Nanobody swaps against a putative eukaryotic glutaredoxin

Target sequence: MSVKSFVDNEIATNKVVLFGKSYCPHCKKAKEAFASIDVTPKVIELDEREDCSDIQDYLGQLTGARSVPRVFVNGKFIGGGDDTVAKVKSGEFKTLVQA

Starting nanobody: QVKLEESGGGLVQAGGSLRLSCAASGRTSSIAVLGWFRQTPGKERELVAAIIILADLTHYADSVKGRFTISRDNAKSTVYLQMNSLKPEDTAVYYCAARLYTSNDFYWGPGTQVTVSS

Modelled complex:
Amino acid sequence: MSVKSFVDNEIATNKVVLFGKSYCPHCKKAKEAFASIDVTPKVIELDEREDCSDIQDYLGQLTGARSVPRVFVNGKFIGGGDDTVAKVKSGEFKTLVQA
Amino acid sequence: QVKLEESGGGLVQAGGSLRLSCAASGRTSSIAVLGWFRQTPGKERELVAAIIILADLTHYADSVKGRFTISRDNAKSTVYLQMNSLKPEDTAVYYCAARLYTSNDFYWGPGTQVTVSS
């Protein structure tokens, strides 16, 4: 499966997707924020994949940055770790999931 | 609620073409993802093509890229799958599927059989 097809398939078939790395503190903060509002994202750990760099290149094309996490809701990029935590704290993330 | 109704399935010879249609009704303005899955006996449903509305992205499975085209009409109530250069391995039940912004799960049509004879 091509990198483009893999990423697009994940964001099409899962309501909330987090592309991250297993050792990343920002990814951990985002996951903890999701847990606090009872949201379980589909998590893709890029550091566990041989195509990590190619996926990051495509995510950079889609979102403007290769950094992790890259978080998607209903196919739309909503931000990285700090953005996700802020949206959870403000209540905006629940609205995005329910919108 | 969204209701999905497929049409256009049938029997076709290898190399031929079929056009599947899916009429959506109900809360169609709330659809976030609209597309087609297929399933063969004993296997899980496979995403074939999808329109990811907020991302303005069109996705195709690698196995159908260049042969299948997904589209929808201006009213956004009907989605189509144009299937060209059909192969026997494309034989499956094809399901129209939609996920609303407000739902975790897909709504499914009843499915339409596509059979490609060699």

The site centered on the target's first helix, from K4 to T13, and the nearby loop residues K15, N74 and G75. Numbering runs sequentially along each chain, not by an antibody scheme. All structures and binding effects were computed from modelled interfaces, and none was measured. Every swap was made on the nanobody, starting from the current lead, the best design up to that point.

The first step swapped A to M at position 32, which had rested against target N74, and S to R at 103, whose backbone had hydrogen-bonded to target K15. Predicted affinity fell far below that of the starting design. No reliable pose emerged, but methionine may have crowded N74, or arginine repelled the lysine.

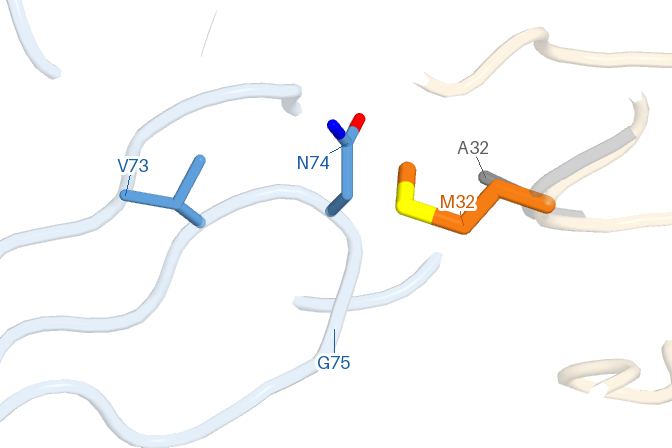
A to M at 32 near target N74 and G75, overlaid on the earlier pose, with the old side chain gray, the new orange and target residues blue. In every panel, a dashed line is a polar contact in that particular model; a bond that most other predictions lack is treated as absent in the text.

Step two swapped L to G at 54 and L to S at 57, leucines that had packed on target K76 and L62 respectively. This was a large predicted loss for binding. The complex could not be placed with confidence, perhaps because both swaps stripped nonpolar surface from CDR2.

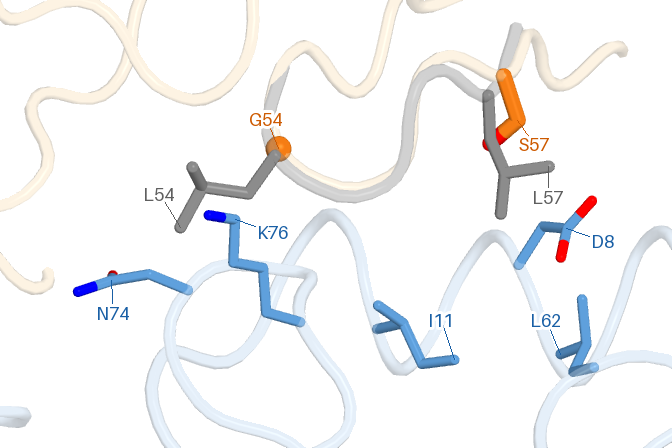
L to G at 54 and L to S at 57, with target L62 and K76.

Step three swapped H to N at 59, which had lain on target S5, D8 and N9, and Y to N at 101, which had touched target N74 and A99 and made backbone bonds to K15 and N74. The modelled interface bound much worse, and its geometry was uncertain. Asparagine may have covered too little of what either ring had covered.

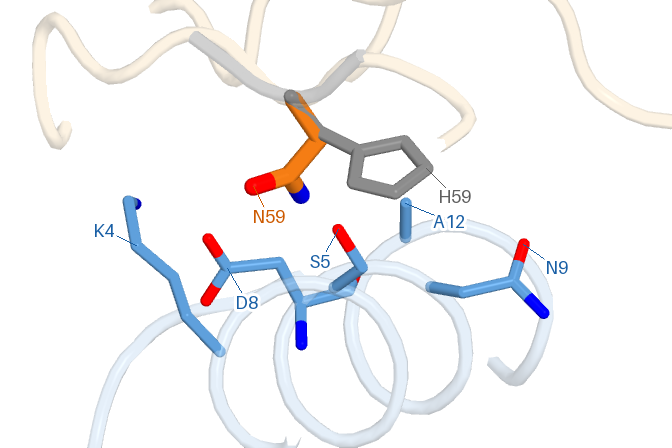
H to N at 59 by target S5, D8 and N9, overlaid on the earlier pose.

Step four swapped L to Y at 57, Y to E at 101 and N to R at 104. The old residues had met target L62, the K15 and N74 region, and the edge of K15, respectively. The predicted grip loosened sharply, leaving no dependable pose. Arginine beside the target's lysine was one plausible cause.

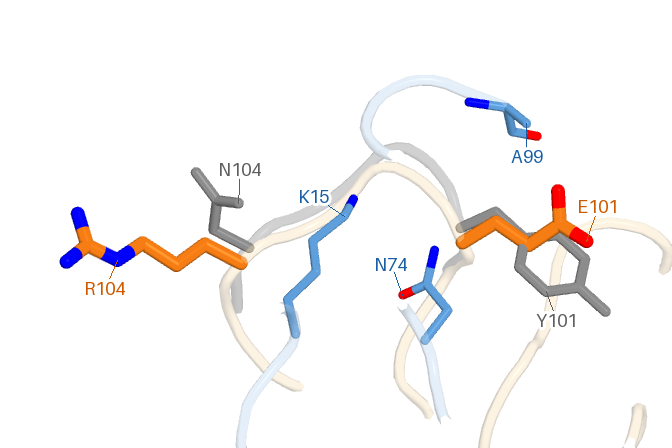
Y to E at 101 and N to R at 104 near target K15 and N74, overlaid on the earlier pose.

Step five swapped I to F at 52, which had nestled against target I11, A12 and G75, and N to D at 104, which had grazed target K15. Computed affinity dropped steeply. The binding mode was unresolved, though phenylalanine may have been too bulky for that niche.

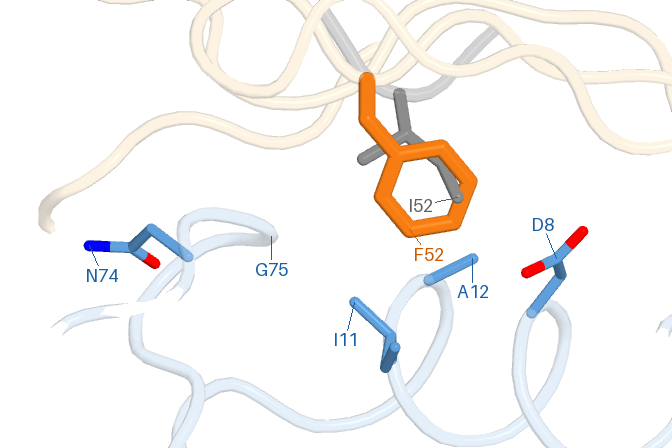
I to F at 52, with target I11, A12 and G75.

Step six swapped L to I at 54, A to S at 55 and T to V at 58. The leucine had packed on target K76, while the others had only brushed target G75 and K4. Together they were a heavy predicted loss. No trustworthy pose resulted, and the old contacts did not explain why such mild swaps cost so much.

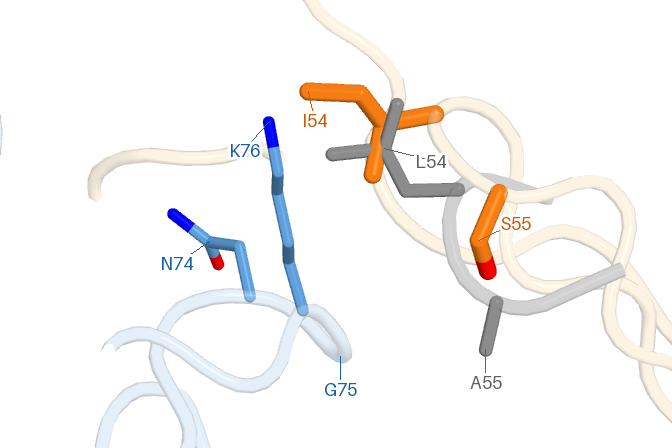
L to I at 54 and A to S at 55, with target G75 and K76.

Step seven swapped H to S at 59, on the target's first helix, T to H at 102, loosely beside the target's C-terminal residues, and S to W at 103, a backbone partner of target K15. The interface was predicted to bind far worse. Its arrangement was unclear; serine may have left a gap, or the new rings crowded CDR3.

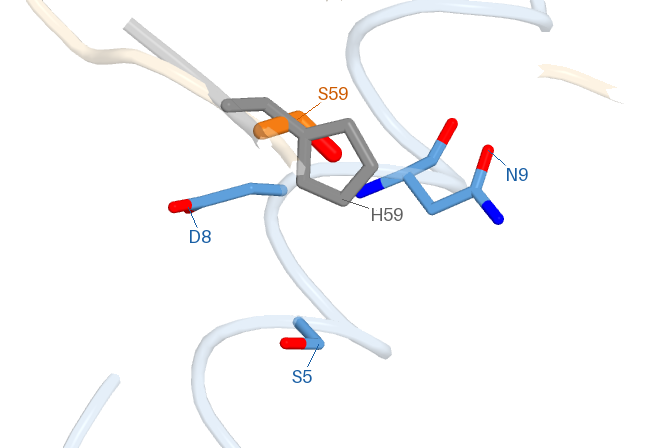
H to S at 59, with target S5, D8 and N9.

Step eight swapped I to L at 52, against target I11, A12 and G75, T to N at 102, near the target's C-terminus, and F to V at 106, on target T13. The modelled grip became much looser, with no convincing placement. Reshaping one nonpolar contact and shrinking another may have spoiled the fit along the helix.

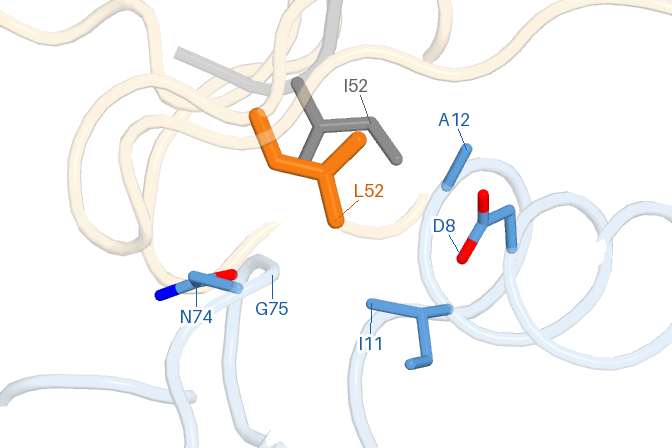
I to L at 52, with target I11, A12 and G75.

Step nine swapped L to V at 57, H to S at 59 and Y to F at 101, which had met target L62, the first helix, and the K15 and N74 region, respectively. Predicted affinity decreased greatly, and the pose was again doubtful. Each swap trimmed a contacting side chain, so the losses may have added up.

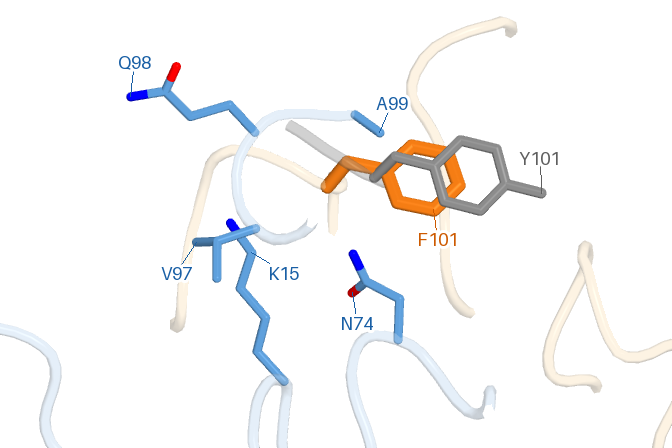
Y to F at 101, with target K15, N74 and A99.

Step ten swapped T to Y at 58, L to F at 100 and N to W at 104. All had been marginal contacts, the first with target K4 and the others around target K15. This was a large predicted gain for binding, and the variant became the current lead with all three swaps.

Binder W104 now packed on target K15, V16, V39 and V97, and the backbone of binder F100 bonded to K15, while binder Y58 remained peripheral. Binder L57 also gained contact with target D8, and binder R99 a bond to the backbone of target N14. The broad indole probably helped by burying the valines and the lysine's hydrocarbon stem, though it was not tested alone.

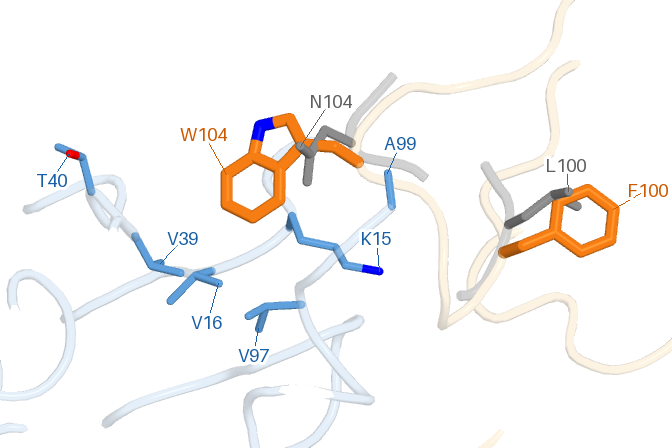
N to W at 104 and L to F at 100, with target K15, V16, V39 and V97.

Step eleven swapped V to E at 33, which had packed on target A12, R to Y at 99, which had bonded to the target backbone at A12, T13 and N14, and T to V at 102, which had shared a backbone bond with target A99. The computed interface bound much worse than the current lead's, with no reliable pose. Arginine can donate hydrogen bonds to several carbonyls at a helix end, which tyrosine probably could not match. Burying glutamate against alanine may also have hurt.

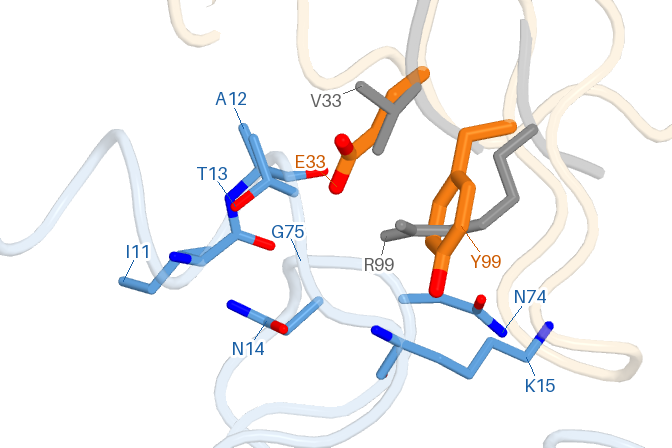
R to Y at 99 and V to E at 33 near target A12 to N14, overlaid on the earlier pose.

Step twelve swapped I to N at 52, against target I11 and A12, R to W at 99, at the helix end, and F to W at 100, backbone-bonded to target K15. The predicted grip loosened drastically and the docking became uncertain. Polarity in a nonpolar niche and the loss of arginine's bonds were both plausible causes.

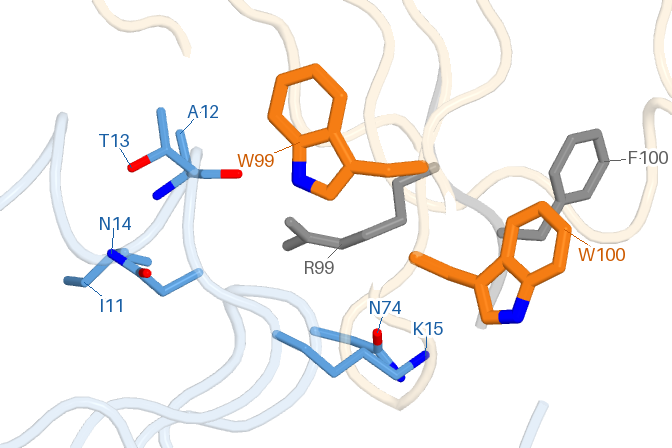
R to W at 99 and F to W at 100 near target A12 to K15, overlaid on the earlier pose.

Step thirteen swapped A to S at 50, barely reaching target A12, R to N at 99, bonded to the helix end, and Y to F at 101, which had contacted target K15 and N74. Expected affinity fell far below the current lead's. No firm pose was found; asparagine may have been too short to replace arginine.

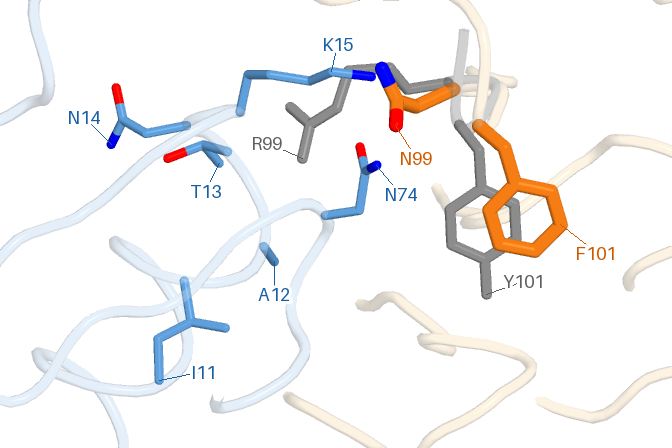
R to N at 99 and Y to F at 101 near target A12, K15 and N74, overlaid on the earlier pose.

Step fourteen swapped L to F at 57, by then packed on target D8, and Y to H at 101, on target K15 and N74. The pair was a large predicted loss. Binder F57 still met D8, and binder H101 kept the K15 bond while packing on target A99 instead of N74. Elsewhere, binder L47, I52 and R99 lost contacts with target N9, I11 and N14 respectively, suggesting a shift along the helix face.

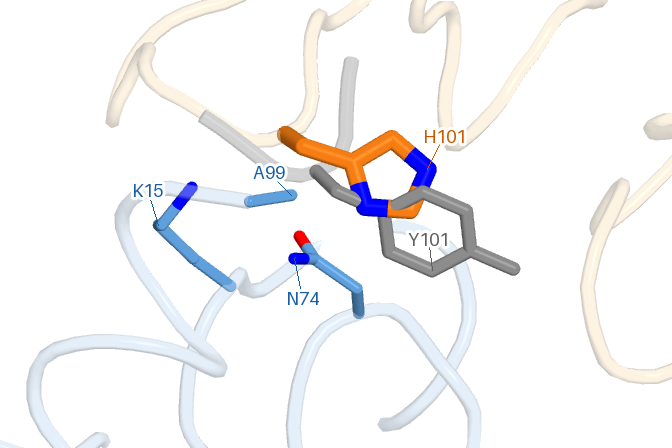
Y to H at 101, with target K15, N74 and A99.

Step fifteen swapped A to V at 32, against target N74, R to T at 99, at the helix end, and Y to F at 101, by target K15 and N74. The interface was modelled to bind far worse and could not be positioned reliably. Threonine probably lacked arginine's reach, though either companion swap could have contributed.

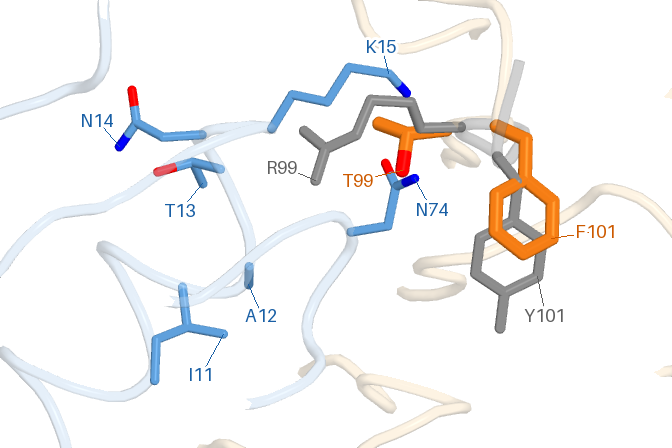
Y to F at 101 and R to T at 99, with target A12, K15 and N74.

Step sixteen swapped L to Y at 54, by then just skimming target K76, and W to V at 104, which had covered target K15, V16, V39 and V97. The predicted grip loosened. Binder Y54 packed on K76, but binder V104 only brushed K15 and the C-terminal residues, and other contacts rearranged. Uncovering the valine patch likely outweighed the added packing.

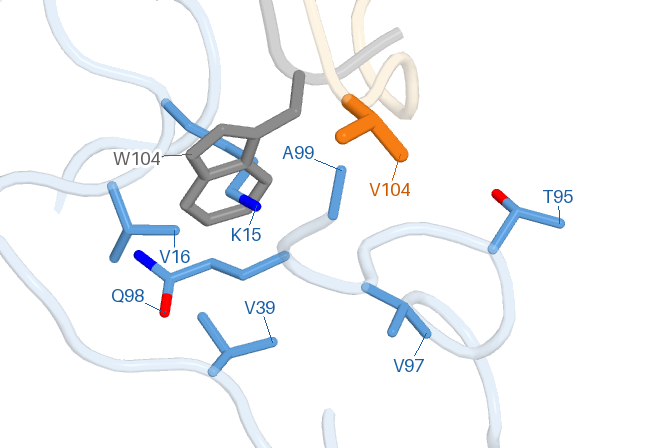
W to V at 104, with target K15, V16, V39 and V97.

Step seventeen swapped Y to H at 101, on target K15 and N74, and T to Y at 102, backbone-bonded to target A99. Predicted affinity increased over the current lead, and both swaps were kept. Binder H101 made backbone bonds to K15 and N74 and packed on A99, while binder Y102 lay against target Q98. Binder R99 gave up its contacts with target N14 and K15. The new C-terminal packing may have more than compensated. Since histidine had also appeared in step fourteen, its value seemed to depend on the accompanying swap.

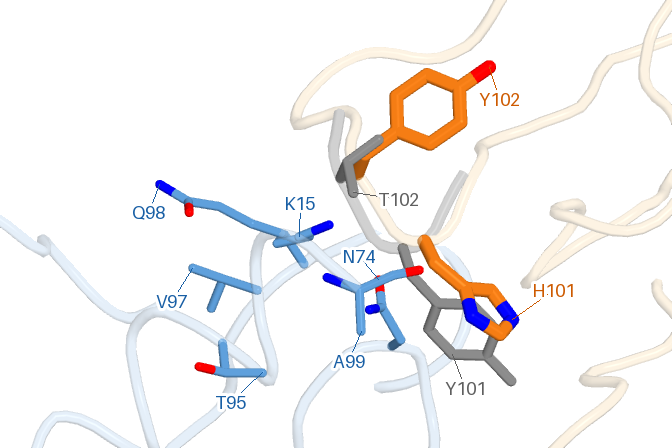
Y to H at 101 and T to Y at 102, with target K15, N74, Q98 and A99.

That variant was the best overall, with a confidently modelled interface and far better predicted binding than the start. It carried Y58, F100 and W104 from step ten, plus H101 and Y102.

Final nanobody: QVKLEESGGGLVQAGGSLRLSCAASGRTSSIAVLGWFRQTPGKERELVAAIIILADLYHYADSVKGRFTISRDNAKSTVYLQMNSLKPEDTAVYYCAARFHYSWDFYWGPGTQVTVSS

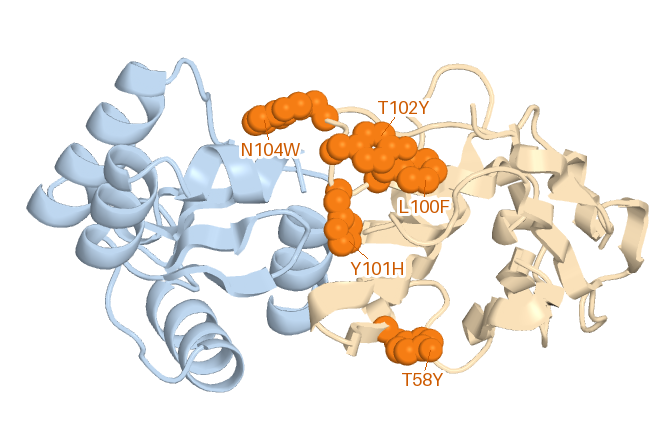
The final complex, target pale blue and binder pale orange, with side chains changed from the start as orange spheres.

The predictions favored a large aromatic at binder position 104 over target V16, V39 and V97, and arginine at 99 bonding to the target backbone at A12 and T13. They also favored a CDR3 backbone that bonded to target K15 and N74, with histidine at 101 paired with tyrosine at 102. Along the first helix, the best design kept binder V33, F37, L47, I52 and F106 as nonpolar packing, H59 as a polar ring, and Y60 and D62 as hydrogen-bond partners near the target's N-terminus.

Variants that shrank binder 59 or 104, replaced binder I52, L57 or R99, or put arginine at 103 or 104 beside target K15 all had poorer predicted binding. Because swaps always came in groups, these are combinations to avoid rather than verdicts on single residues.